# Interface edits in a minibinder against a LytTR family regulator

The target is a LytTR family transcriptional regulator from Cyclobacteriaceae, and the sequence used may be a single domain of it. The site combines strands that offer backbone hydrogen bonds with loops carrying hydrophobic and polar side chains.

Target sequence: MNPKTEVPTKPIQYKVLDNIHPGRIAIPTLEGFEILHVAKILRCEANGNYTKIIYDGNNFPIMVSRQLKCLENALLKSGFLRIHHSHLINPLYIKKILKSEGGQVEMEDGTKIRISKNKDEIIEILFNSFEKI

Starting 78-residue minibinder: MLKLYLDGDLLQAQLKKDGKEYGIHAKKDSETNKWKVFSVISNDDNLKEIPIKDLGFDPEKYLTLEELRDKIKKLKSQ

Folding the sequences together gives this model.
Amino acid sequence: MNPKTEVPTKPIQYKVLDNIHPGRIAIPTLEGFEILHVAKILRCEANGNYTKIIYDGNNFPIMVSRQLKCLENALLKSGFLRIHHSHLINPLYIKKILKSEGGQVEMEDGTKIRISKNKDEIIEILFNSFEKI
Amino acid sequence: MLKLYLDGDLLQAQLKKDGKEYGIHAKKDSETNKWKVFSVISNDDNLKEIPIKDLGFDPEKYLTLEELRDKIKKLKSQ
Repeated sequence: MNPKTEVPTKPIQYKVLDNIHPGRIAIPTLEGFEILHVAKILRCEANGNYTKIIYDGNNFPIMVSRQLKCLENALLKSGFLRIHHSHLINPLYIKKILKSEGGQVEMEDGTKIRISKNKDEIIEILFNSFEKI
Repeated sequence: MLKLYLDGDLLQAQLKKDGKEYGIHAKKDSETNKWKVFSVISNDDNLKEIPIKDLGFDPEKYLTLEELRDKIKKLKSQ
């Protein structure tokens, strides 16, 4: 039940590089684990000592006892972007990129998040990530 | 449907009862290892927090994990 900081045996990041299903993560449940598809995670949001995972197909956020930084590290190679100190987003679920407030992202769940962390880098990534017509 | 997430000192139940969905959140007290429900959320009004007592929990009462699980399961089956 310890998807844990890690199988202490190695410095490598198992979830990102060596797991059997790199597009999957395990969430602890009372009786074991629920396995999520990373592609269905819309965003993660910090909530005190917990992180909310917004998951397509769940009406309620899934809460985990992990800091947002831990999720950021685990999801880095899946293309997630830390755009705000409280928000890690999946660009696949961006609905709009807005000019207001110095740059905002509206997610497909309707949440608007101001880009306030790594702004120049994030703007460059977003500019280059979409086919423009 | 009943999902019981348990990670550290947080238990989150997600369940459907009478056509409505609820999220129930409980936290373990580190000194007693007993659990207290601290939040109940309904999906009727865009994830609106509702009184804990509406689902039959006492917001001041600590429960063992087994008591909490059984109470949640009984709520689902009613």

All structures and effects on binding described here are computed rather than measured. Residues belong to the binder unless identified as the target's, and each variant is made from, and compared with, the best design so far.

## The binder's sheet and helix

Variant 1, E21A, strengthens the modelled interaction and is carried forward. On strand 3, alanine gives up glutamate's hydrogen bond to target N59 but still rests against target N59 and F60. New hydrogen bonds join Y5 to target N58 and Q14 to the backbone of target F60, suggesting that a small, neutral side chain lets this target loop settle against the sheet.

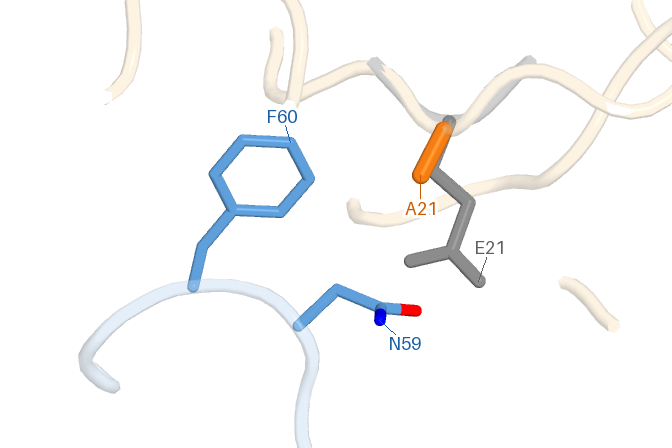
E21A beside target N59 and F60, with the old side chain gray, the new one orange and target residues blue. Throughout, dashed lines are the polar contacts of just the one model drawn; a bond that most other predictions lack is treated as absent in the text.

Variant 2, D7E/L10Y/Q14E, comes out far behind in the prediction. Beforehand, D7 on strand 1 forms a salt bridge with target R66, while on strand 2, L10 lies against target Y50 and M63 and Q14 hydrogen-bonds to target N58, F60 and P61. The variant cannot be placed reliably, so its contacts are unknown and no single edit can be blamed.

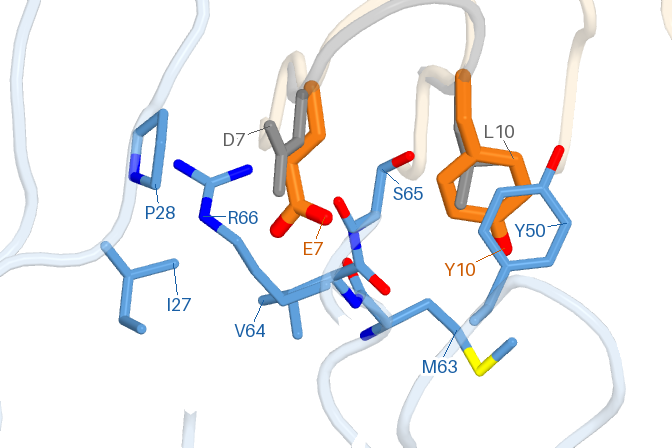
D7E and L10Y laid onto the earlier design's pose, near target P28, Y50, M63 and R66.

Variant 3, D7E/A21E/N43S, is a much poorer predicted binder. E7 retains the bonds to target S65 and R66, and loop residue S43 still touches target F60. E21 regains its hydrogen bond to target N59, while Y5 loses its bond to target N58. Undoing E21A probably contributes, although the edits are not separated here.

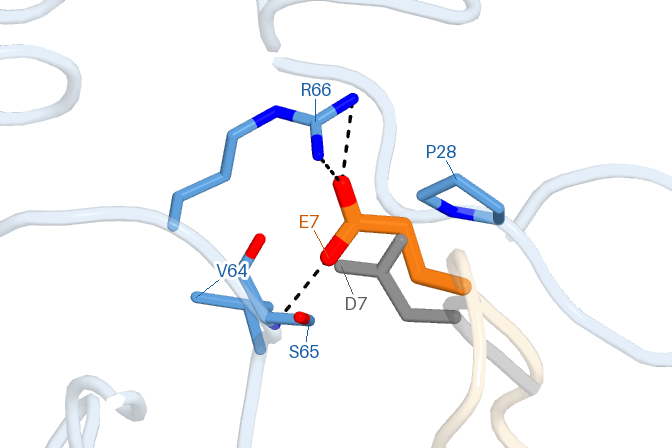
D7E among target P28, V64, S65 and R66.

With variant 4, R69Y, the modelled interaction gets much weaker. Arginine and tyrosine at this helix position both lean on target L30, so the contacts do not explain the loss.

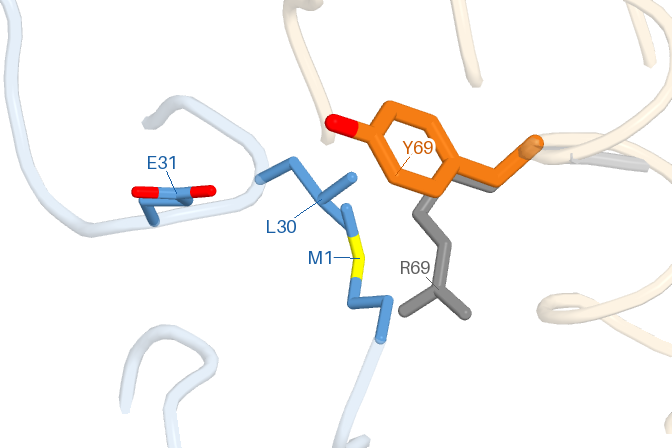
R69Y near target L30 and E31, with the old binder laid onto the new pose.

## Strand 1 and the interface rim

Variant 5, D7S/I41L/S77N, comes out ahead in the prediction, and all three edits are kept. S7 preserves the hydrogen bond to the backbone of target S65, but gives up contact with target P28 and the salt bridge to target R66. L41 on strand 4 meets target F60 as isoleucine did, and loop position 77 has no lasting target contact in either form. The salt bridge appears dispensable, but the gain cannot be assigned to one edit.

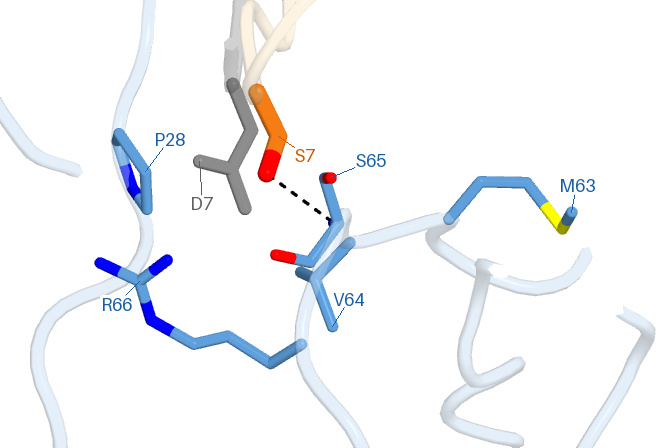
D7S beside target P28, V64, S65 and R66.

Variant 6, K3R, leaves predicted binding essentially unchanged and is not adopted. Both side chains reach from strand 1 to form a salt bridge with target E34 and a hydrogen bond with target N58. Packing shifts from target E34 to target N58, but either positive residue seems to serve.

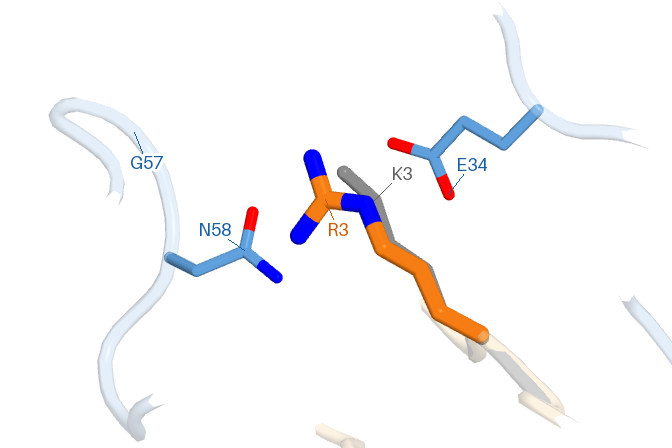
K3R with target E34, G57 and N58.

Variant 7, K16Q, comes out about level in the prediction, so lysine stays. Either residue at this strand 2 position only grazes target N59, which probably explains why removing the charge matters little.

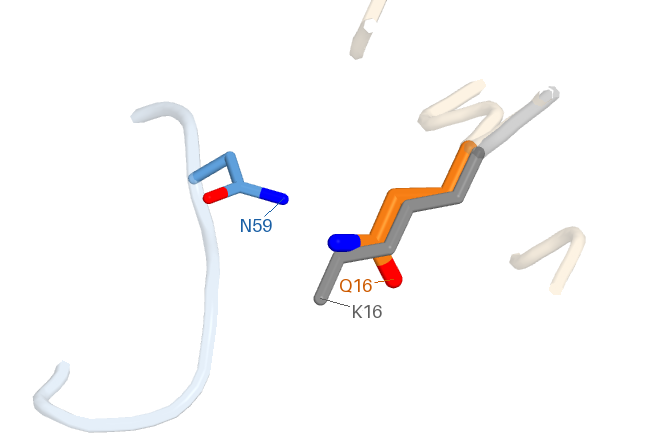
K16Q near target N59.

## Along the target segment from N58 to R66

Variant 8, Q12I/L47Y/K73R, greatly weakens the modelled interaction. In the best design so far, Q12 on strand 2 hydrogen-bonds to the backbone of target P61 and M63, loop residue L47 touches target F60, and K73 on the helix pairs with target E31. No trustworthy pose emerges for the variant. Isoleucine cannot make glutamine's side-chain hydrogen bonds, though the other edits may also contribute.

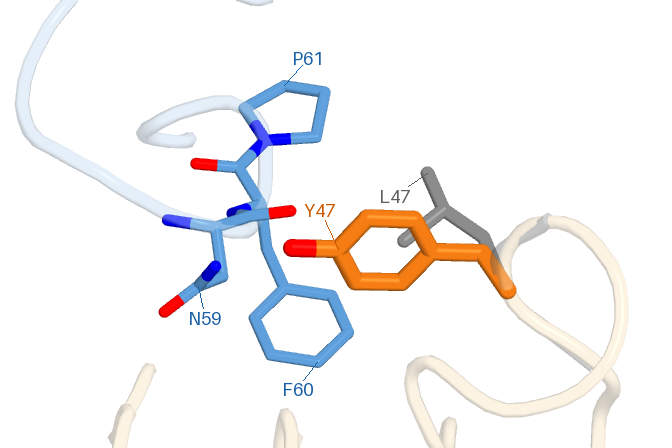
L47Y laid onto the earlier design's pose, beside target N59, F60 and P61.

Variant 9, S7E, is a poorer predicted binder. Glutamate keeps the bond to the backbone of target S65, trades contact with target V64 for target P28 and R66, and restores the salt bridge to the latter. Meanwhile, the binder's L65 loses contact with target L30. The longer side chain may shift the binder at a cost that the charge pair does not repay.

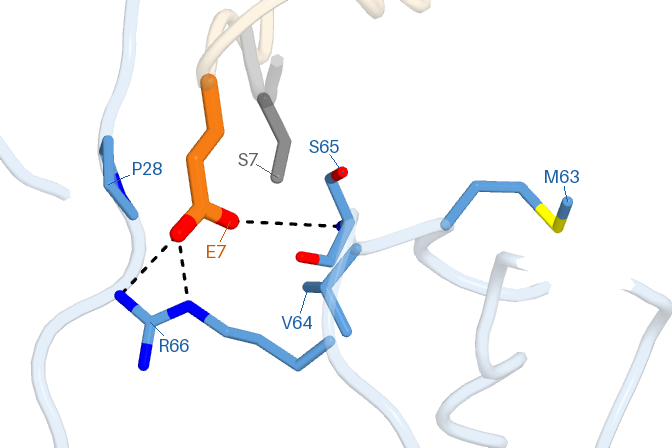
S7E among target P28, V64, S65 and R66.

Variant 10, Q12L, falls far behind in the prediction. Glutamine lies against target M63 and bonds to the backbone of target P61 and M63, whereas the leucine variant has no dependable placement. Leucine is similar in size but lacks the amide, which suggests that those hydrogen bonds help anchor the binder.

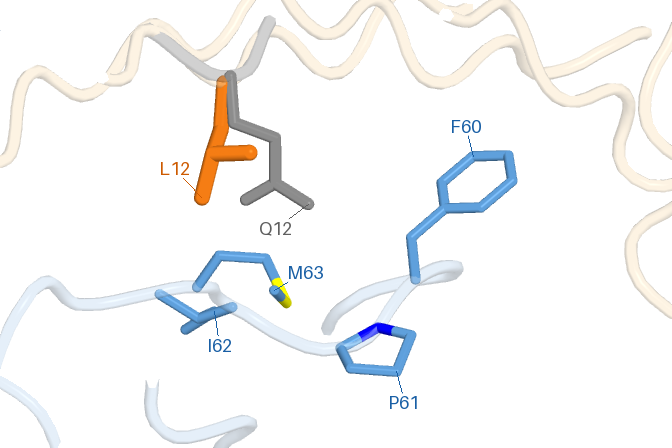
Q12L laid onto the earlier design's pose, near target P61, I62 and M63.

In variant 11, Q14M, the modelled interaction becomes much weaker. Methionine fits against target N58, F60 and I62 but forfeits glutamine's hydrogen bonds to target N58 and the backbone of target F60 and P61. Neither this packing nor a new bond from N43 to the backbone of target N59 appears to replace them.

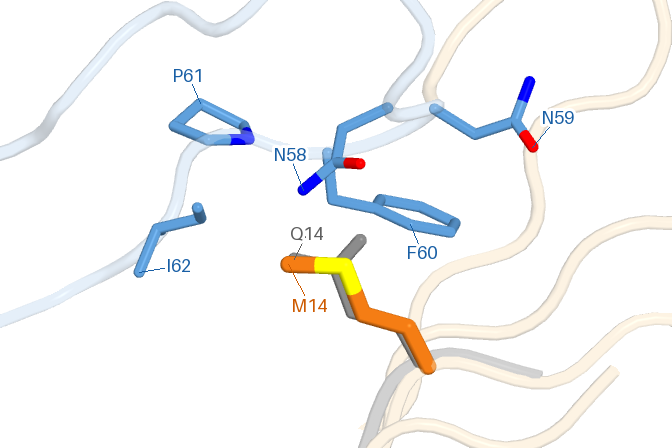
Q14M beside target N58, F60, P61 and I62.

## Around target L30

Variant 12, L4E, gives a far poorer predicted binder. This strand 1 residue keeps both its backbone hydrogen bond and its packing with target L30. L11 also comes into contact with target L30, while K73 loses its salt bridge to target E31. A likely cause is the cost of shielding a carboxylate from water against a hydrophobic side chain.

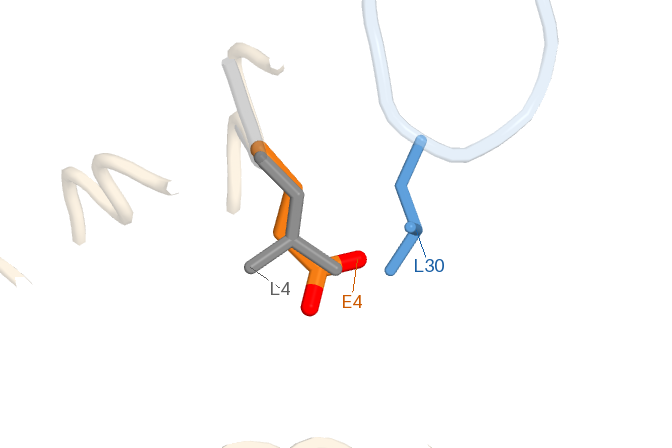
L4E next to target L30.

Variant 13, L6T, comes out behind in the prediction. Threonine maintains strand 1's backbone pairing with target P28 and touches target T29 as well as L30. Elsewhere, L10 gains contact with target V64 and N43 bonds to the backbone of target N59, but S7, D9 and K73 lose their links to target V64, Y50 and E31, respectively. The shorter, more polar residue may cover target L30 less well.

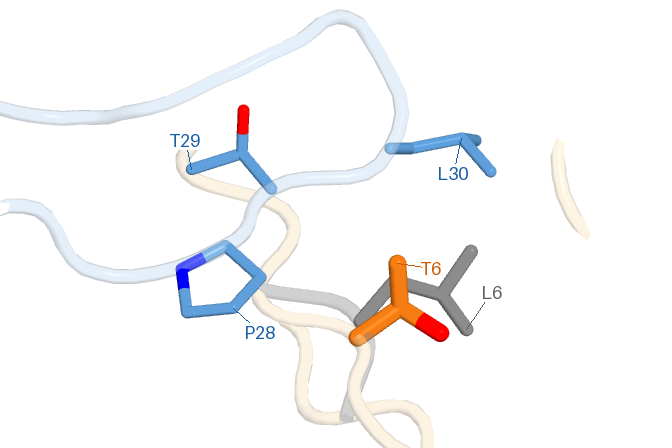
L6T with target P28, T29 and L30.

## The sheet facing target F60 and M63

Variant 14, G23A, is a better predicted binder and becomes the best design so far. Glycine on strand 3 hardly reaches target F60, whereas alanine sits against it, plausibly filling a small gap with its methyl group. L10 and H25 gain contact with target V64 and M63, respectively. The improvement comes despite lost packing of S7 with target V64 and of Q14 with target N58, and loss of the salt bridge from K73 to target E31.

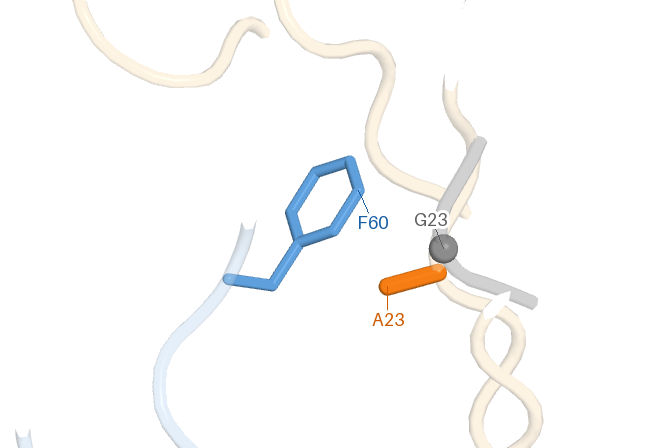
G23A beside target F60.

Variant 15, Q14R, sharply weakens the modelled interaction. Glutamine bonds to target N58 and the backbone of target F60 and P61, while the arginine variant yields no reliable pose. Together with Q14M, this suggests that the site favors a neutral amide of glutamine's reach over either a nonpolar chain or a longer, charged donor.

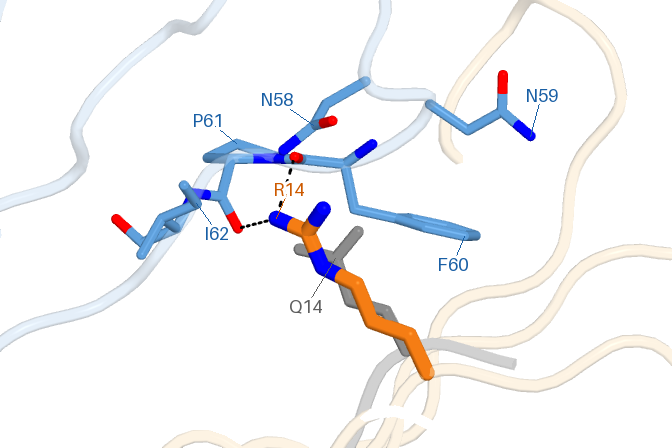
Q14R near target N58, F60 and P61.

With variant 16, L10M, predicted binding gets weaker. Leucine spans target Y50, M63 and V64, but methionine retains only target Y50, although Q14 regains packing with target N58. The branched side chain probably fills this hydrophobic patch better than a flexible, linear one.

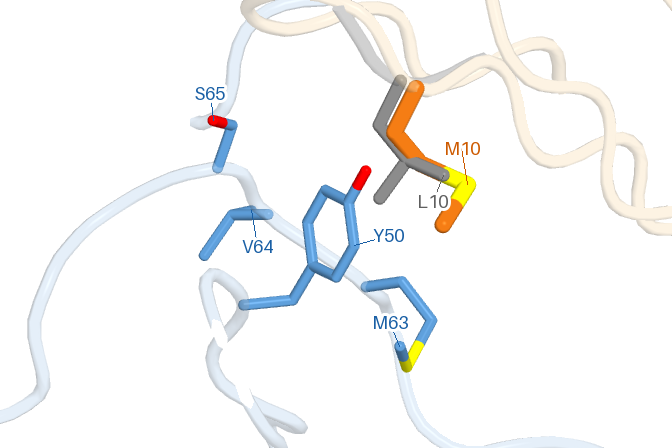
L10M among target Y50, M63 and V64.

Variant 17, L4F/S7E/A23L, lands far behind in the prediction. F4 keeps leucine's contacts with target L30, E7 again adds a salt bridge to target R66, and L23 reaches target P61 as well as F60. However, D9 loses its hydrogen bond to target Y50, and Q14 loses those to target N58 and the backbone of target F60. The added bulk may displace these polar contacts. S7E is unfavorable alone in variant 9, but each edit's share here is unknown.

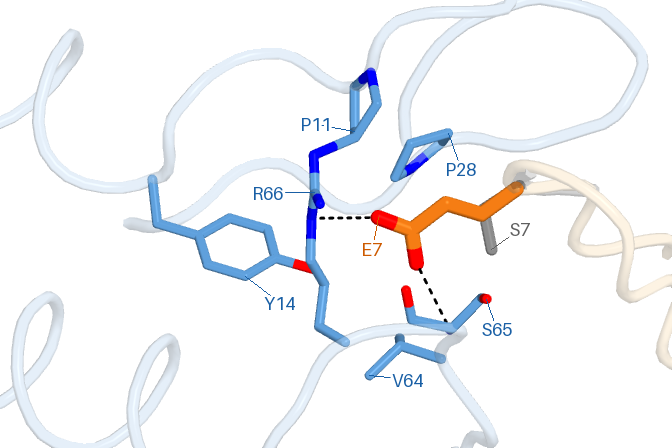
S7E near target P28, S65 and R66, with the old binder laid onto the new pose.

## The complete interface

The best design overall is variant 14, which carries D7S/E21A/G23A/I41L/S77N. It is a far better predicted binder than the starting design, and its interface is modelled with confidence.

Final sequence: MLKLYLSGDLLQAQLKKDGKAYAIHAKKDSETNKWKVFSVLSNDDNLKEIPIKDLGFDPEKYLTLEELRDKIKKLKNQ

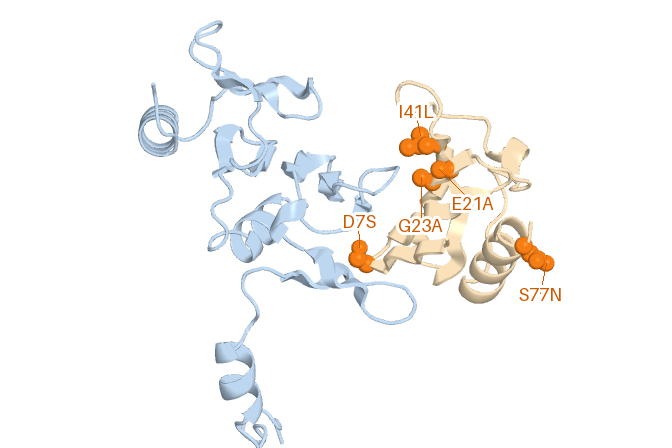
The final complex, with the target pale blue, the binder pale orange and side chains that differ from the start as orange spheres.

The predictions favor a binder strand that pairs with the backbone of target P28 and L30, with leucines at positions 4 and 6 covering target L30 alongside the helix's L65 and R69. Y5 and either lysine or arginine at position 3 engage target E34. On strand 2, glutamines at 12 and 14 supply hydrogen bonds to the target backbone, and leucine at 10 covers target Y50, M63 and V64. Around target F60, alanines at 21 and 23 are favored, next to L41, N43 and L47. Serine at 7 suffices to bond to the backbone of target S65.

The predictions argue against replacing either glutamine, putting charged or polar residues at 4 or 6, and using glutamate at 7 or 21, methionine at 10 or tyrosine at 69. Overall, they favor hydrogen bonds to the target backbone and closely fitted nonpolar packing over salt bridges to target E31 or R66.